Researcher: An arginine beside a surface loop stands out at this site on bacterial translation initiation factor IF-3.

The target is MARERSLDLVEVSPNSDPPVCRIMDYGKYKFDQEKKQRIAKKNQHVTQIKEIRFQVGIDDHDYHVKLKHIKEFLEKKDKVRIFLRLRGRELAHKEFATTLMEKIANDLASVGQVDSEAKFMDKTAIMVISPKK

The starting nanobody is QVQLVESGGGLVQAGGSLRLSCAASGRTSSIYGTGWFRQAPGKEREFVAVVLRSFGLADYAHSVKGRFTISRDNAKNTVYLQMNSLKPEDTAVYYCAVALSPDYDDEYDYWGQGTQVTVSS

Modelled complex:
Amino acid sequence: MARERSLDLVEVSPNSDPPVCRIMDYGKYKFDQEKKQRIAKKNQHVTQIKEIRFQVGIDDHDYHVKLKHIKEFLEKKDKVRIFLRLRGRELAHKEFATTLMEKIANDLASVGQVDSEAKFMDKTAIMVISPKK
Amino acid sequence: QVQLVESGGGLVQAGGSLRLSCAASGRTSSIYGTGWFRQAPGKEREFVAVVLRSFGLADYAHSVKGRFTISRDNAKNTVYLQMNSLKPEDTAVYYCAVALSPDYDDEYDYWGQGTQVTVSS
């Protein structure tokens, strides 16, 4: 979800009155605005949402690999959207997904906090975790 | 192949407790999950509880939630069903069963022979 649609940063200066000065002032004005914007982008983190998928039957090794990636994203101040899909006989037991989502949230509590509680959509539970403030 | 042996059944007064055990042997590393089911005379077999190998994730039938707890002991390849606050309606033969996969099917792959639980008034 990148929103980098800076369409136009030029503002009309009401004090730019000789046409030649205005043209030259506009050029310097635009250059200075672009420089300020580059400096602000250098110092500004743009929050991104990373997506990570789990399955209910995930084994311990794969779980911790995914958890490490989530921690890295949260440390970089990105949000993480977690998808947990049920399959087969698991569809009769949505509690599996609820419990695993709670485990994930608890295991990440030192670096993140639940931004959006787990919601079921069809066969998938979805939860968003934000960086801890 | 997986073989299952239930134990721990018996007669108990209402309000009492029992702990059932389901000891598994054979190719137990292939077990995805273990469930408990029960069948009272003249009734269909019904689901009671299930626990997955994955992190001990569990679920319960509504009628036993809060009273029964399913758990695993991986070292002993044994699944337990702790039954508290027992009611006469819990009287049944209890079966454990294992599934080797989350995929397909309303039935479990291997079943024990059952253990009787009788709850008297």

Modeller: All structures and outcomes here are computed, not measured. Numbering runs sequentially along each chain, without an antibody scheme. That arginine is target R89, which meets the binder's CDR3, while CDR2 lies against target H93, F96 and their neighbors.

Researcher: Starting from that nanobody, is binding increased, decreased or unchanged by F55L/A58Y?

Modeller: Increased, in the prediction, so this becomes the incumbent. In CDR2, the smaller L55 still rests on target D60 and Y63 but loses K103, while Y58 reaches target T99. Binder S54 trades its backbone hydrogen bond partner from target V56 to D60. Neither mutation can be credited alone.

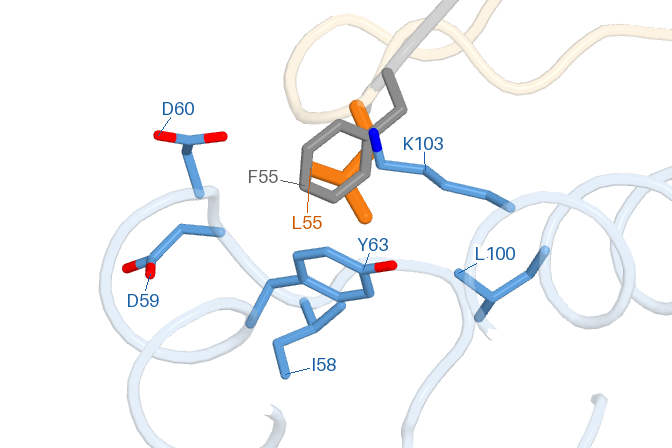
F55L near target D60, Y63 and K103, with the old side chain gray, the new one orange and target residues blue. Each close-up shows one of several predicted models, with close polar atoms joined by dashes; a bond that most other predictions lack is treated as absent in the text.

Researcher: Does L55K/P102Q weaken the interaction?

Modeller: Yes, the predicted weakening is large, and no reliable pose emerges. Lysine puts charge where leucine lay against target Y63. In CDR3, glutamine replaces a proline that touched target R87 and E90 and may have stiffened the backbone that bonds to R89.

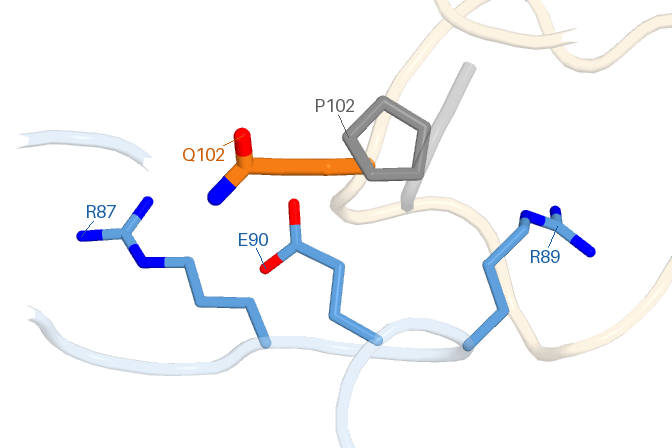
P102Q beside target R87, R89 and E90.

Researcher: True or false: with Y32N/L55I/D105I, the nanobody binds less well than the incumbent.

Modeller: True, it is predicted to bind far less well, with no trustworthy placement. In CDR1, asparagine probably lacks the reach of Y32, which hydrogen-bonded to target E90. Isoleucine changes the shape at binder 55 and replaces an aspartate that only grazed target G88.

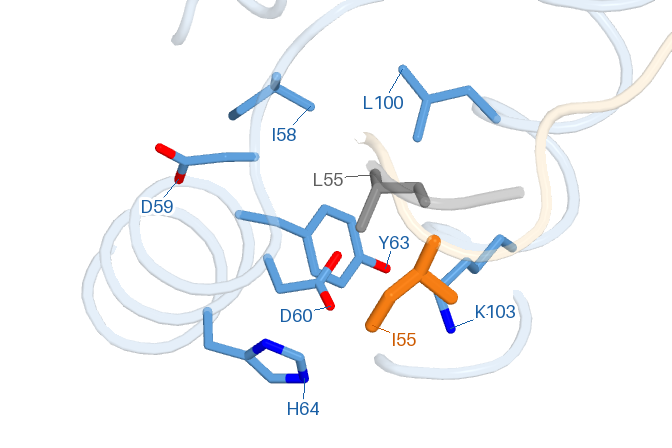
L55I near target D60 and Y63.

Researcher: Claim: D59P/Y104M/Y108D makes a better binder. Agree or disagree?

Modeller: Disagree; modelled binding is much worse, and the pose shifts. Proline at CDR2 position 59 cannot keep aspartate's hydrogen bond to target H93. In CDR3, M104 finds target V56, L91 and F96, while D108 makes no lasting contact. Binder Y32 also loses target E90, so the new hydrophobic contacts apparently don't compensate.

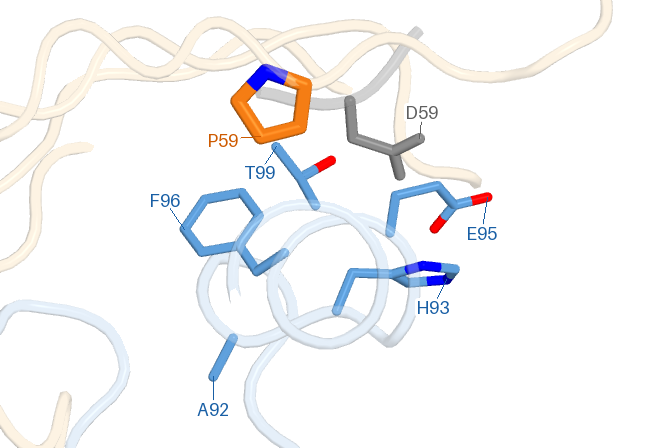
D59P among target H93, E95, F96 and T99.

Researcher: How does Y58L/Y108I stack up against the incumbent?

Modeller: Far behind in predicted binding, without a dependable pose. Binder Y58 touched target T99, and Y108 merely brushed target R89. Such modest contacts don't explain so large a drop.

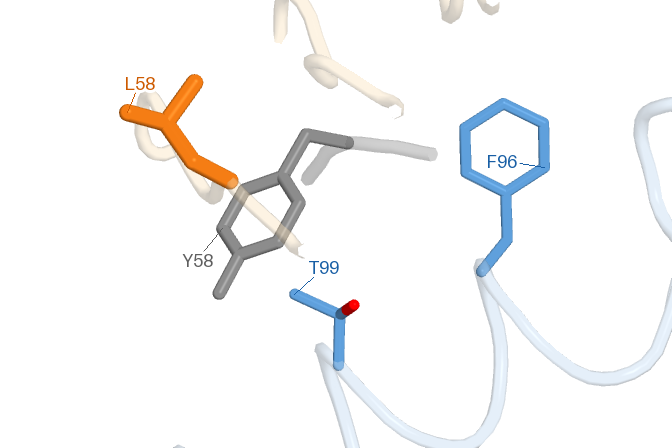
Y58L near target F96 and T99.

Researcher: Does L52I/S54T make it bind better?

Modeller: No, computed binding falls sharply. I52 still meets target F96, but T54 keeps only the backbone hydrogen bond to target D60, losing I58. Both new side chains branch close to the backbone, which may distort CDR2. A new salt bridge from binder K65 to target E95 doesn't rescue it.

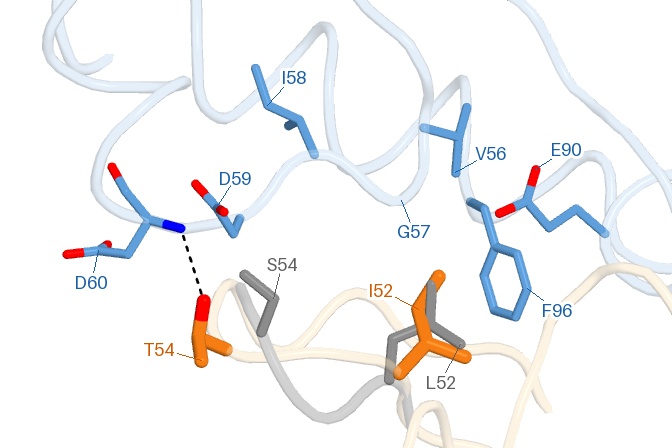
S54T and L52I near target I58, D60 and F96.

Researcher: How would you classify the effect of L55D/L57W?

Modeller: A large predicted decrease, with the pose unresolved. Aspartate would face the like charge of target D60, and tryptophan may be too bulky where binder L57 fitted against target V56, T99 and L100.

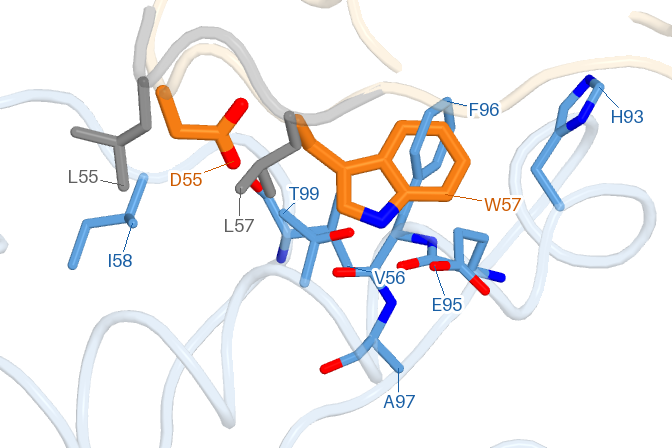
L57W and L55D laid onto the earlier pose, near target V56, F96 and T99.

Researcher: Does Y32R/L57N/P102E weaken the interaction?

Modeller: Yes, severely in the model, which settles on no convincing pose. Arginine replaces the ring that lay on target E90, asparagine brings polarity to the patch around target V56 and L100, and glutamate removes proline's rigidity near E90. Any could be responsible.

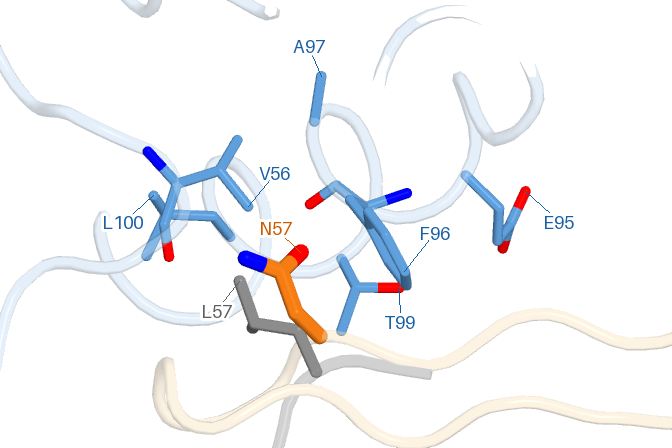
L57N laid onto the earlier pose, near target V56, T99 and L100.

Researcher: True or false: L55E/P102Y/Y104D binds less well than the incumbent.

Modeller: True, by a wide predicted margin, and the placement is uncertain. Glutamate could repel target D60, and tyrosine may crowd proline's place by target R87 and E90. Binder Y104 had little contact to lose.

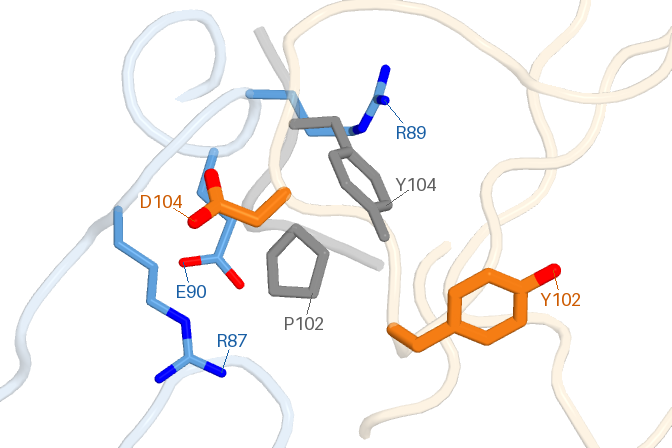
P102Y and Y104D laid onto the earlier pose, beside target R87, R89 and E90.

Researcher: Claim: Y58A/A99D/D105G is a better binder. Agree?

Modeller: Agree, it is predicted to bind better and becomes the incumbent. In CDR3, D99 turns alanine's simple contact with target R89 into a salt bridge, a plausible source of the gain. G105's backbone hydrogen-bonds to R89, and binder Y108 now rests against it. Restoring A58 gives up target T99, so that contact appears dispensable.

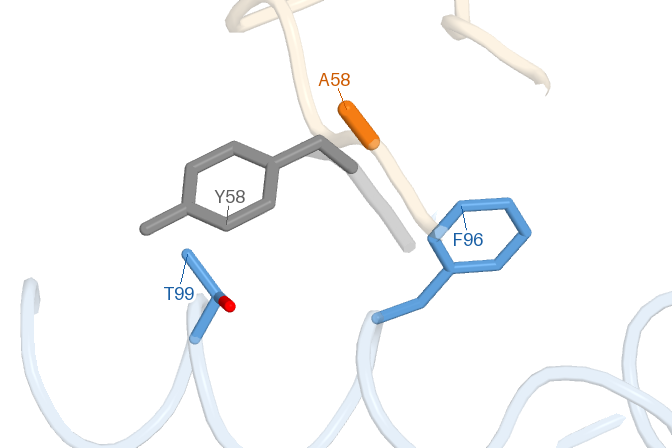
Y58A near target F96 and T99.

Researcher: How does D99A/S101T stack up?

Modeller: Far behind, by prediction. A99 still touches target R89 but cannot pair with its charge, and T101 loses serine's backbone hydrogen bond to it. This supports a role for the salt bridge, though threonine may share the blame.

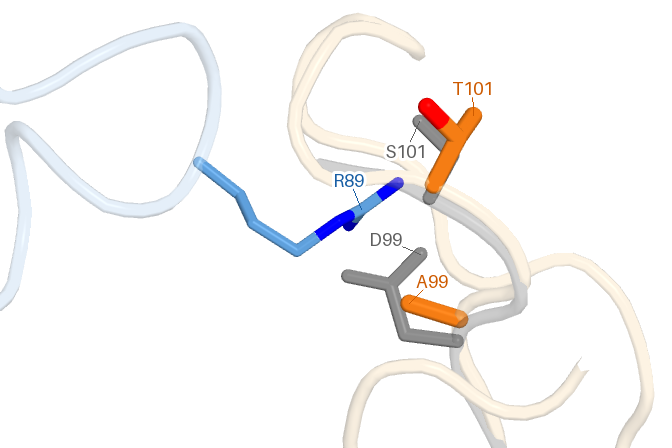
D99A and S101T beside target R89.

Researcher: Does L52F/D59S/D103Y improve binding?

Modeller: No, expected binding is far worse, with no credible pose. Phenylalanine may crowd target F96, serine may not reach target H93, and tyrosine cannot keep binder D103's salt bridge to target R87.

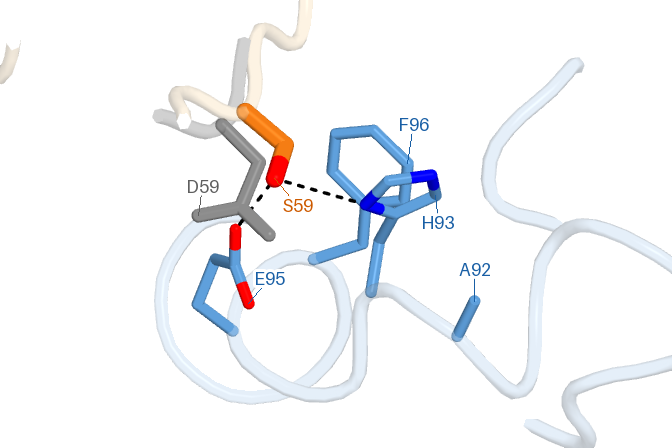
D59S near target H93, E95 and F96.

Researcher: Increased, decreased or unchanged with G105L/D109E?

Modeller: Greatly decreased, in the model. L105 touches target G88, but the backbone hydrogen bonds from binder 105 and S101 to target R89 vanish. Position 109 stays off the target with either acid. An altered CDR3 shape is a possible cause.

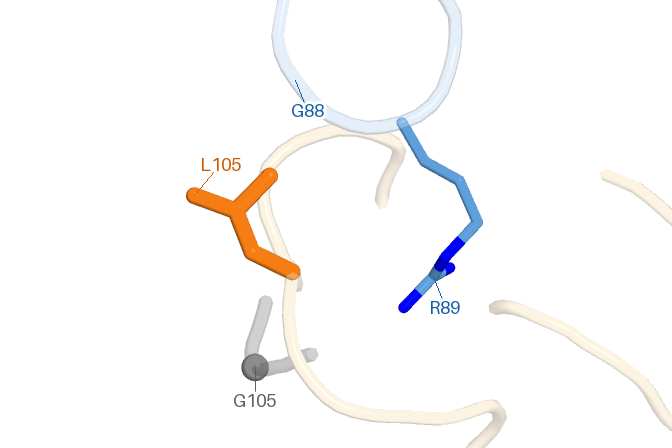
G105L near target G88 and R89, with the old binder laid onto the new pose.

Researcher: Does D103P/Y104W/G105F weaken the interaction?

Modeller: Yes, it is predicted to weaken. P103 contacts target R89 and E90 but forfeits the R87 salt bridge, which W104's packing on R87 may not replace. F105 keeps the backbone hydrogen bond to R89, so that bond doesn't require glycine.

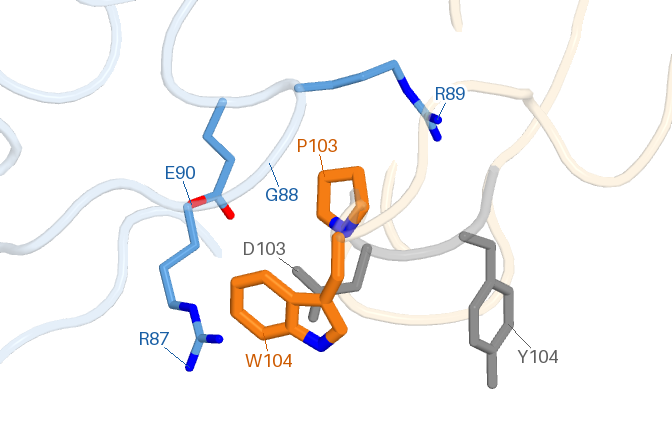
D103P and Y104W beside target R87, R89 and E90.

Researcher: True or false: G33L/Y104H/D106N binds less well than the incumbent.

Modeller: False; it is predicted to bind better and takes over as incumbent. In CDR1, L33 packs on target R89, which glycine didn't reach, and binder Y32 gains a hydrogen bond to the target G57 backbone. H104 loses tyrosine's backbone bond to R89, while N106, like aspartate, only skims it. Leucine against arginine's hydrocarbon stem could explain the gain, but isn't tested alone.

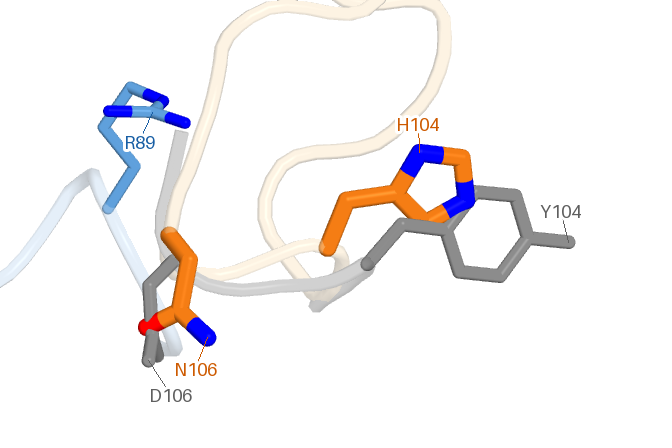
Y104H and D106N near target R89.

Researcher: Claim: L52Q/L55F is a better binder. Agree?

Modeller: Disagree; predicted binding is worse. Q52 keeps target V56 and F96 and adds a hydrogen bond to E90, while F55 regains target K103. However, binder L57 loses target V56, and burying a polar amide among hydrophobic residues may cost more than the bond repays.

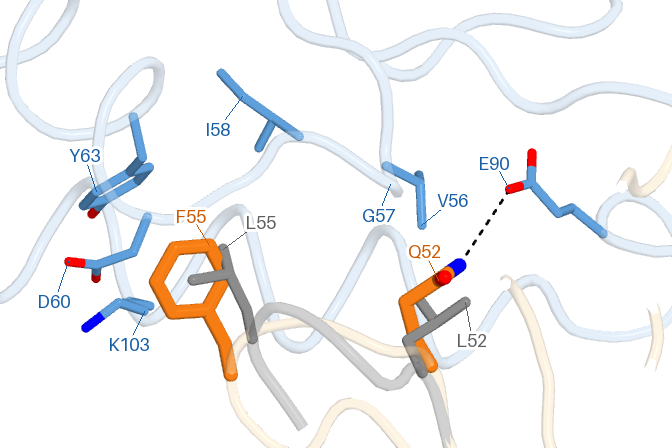
L55F and L52Q near target V56, Y63, E90 and K103.

Researcher: How does Y32W/L55I compare with the incumbent?

Modeller: Far behind in modelled binding. W32 lies on target R89 and E90 but loses tyrosine's hydrogen bonds to G57 and E90. I55 scarcely reaches target D60 and leaves Y63, and binder P102 loses its backbone bond to R89. Similar chemistry seems insufficient without the same shape.

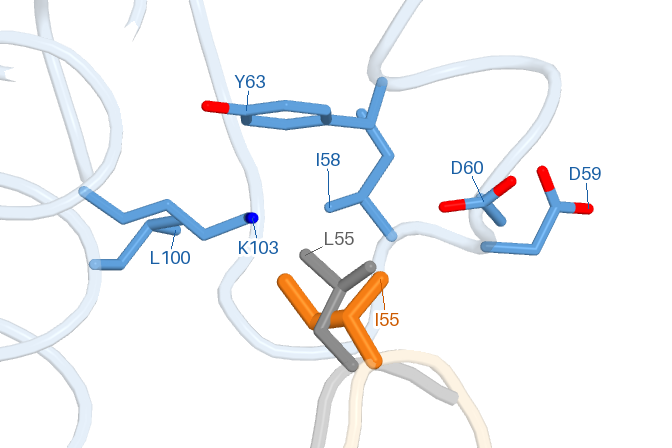
L55I near target I58, D60 and Y63.

Researcher: Does L57P/G105D/N106D make it bind better?

Modeller: No, it is computed to bind worse. P57 touches target F96 and T99 but gives up V56 and L100, plausibly because proline is shorter. D105 stays marginal, and D106 gains a backbone hydrogen bond to target R89, but neither acid forms a salt bridge.

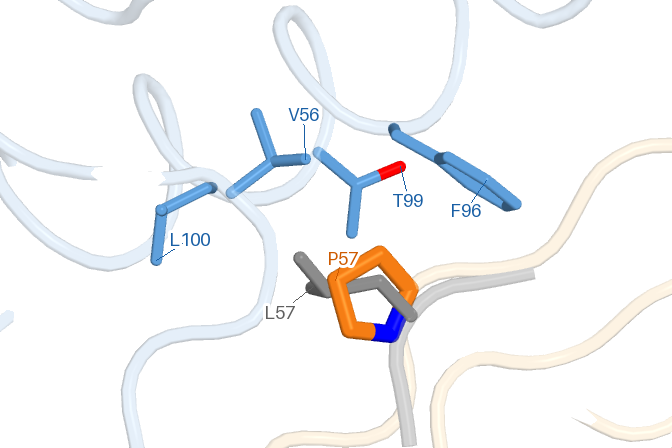
L57P near target V56, F96, T99 and L100.

Researcher: Which design comes out best overall?

Modeller: The one carrying G33L/F55L/A99D/Y104H/D105G/D106N. It has a confidently modelled interface and is predicted to bind far better than the start.

Its sequence is QVQLVESGGGLVQAGGSLRLSCAASGRTSSIYLTGWFRQAPGKEREFVAVVLRSLGLADYAHSVKGRFTISRDNAKNTVYLQMNSLKPEDTAVYYCAVDLSPDHGNEYDYWGQGTQVTVSS

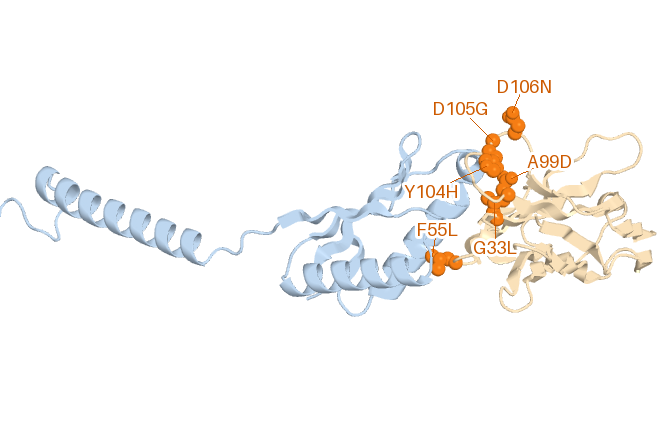
The final complex, with the target pale blue, the binder pale orange and side chains that differ from the start as orange spheres.

Researcher: What does this target want from a binder?

Modeller: The predictions favor surrounding target R89 with an acid at binder 99, packing from L33 and Y108, and backbone hydrogen bonds from P102 and E107. They favor another acid at binder 103 for target R87, and tyrosine at 32 to link target G57 and E90.

In CDR2, they favor leucines at 52, 55 and 57, covering target V56, F96, Y63 and L100. Binder S54 bonds to the target I58 backbone, and binder D59 to target H93.

Since every step combines mutations, these preferences are inferences. The predictions argue against charge at binder 55, polar or reshaped replacements for those leucines, replacing Y32 or P102, and giving up either salt bridge for extra packing.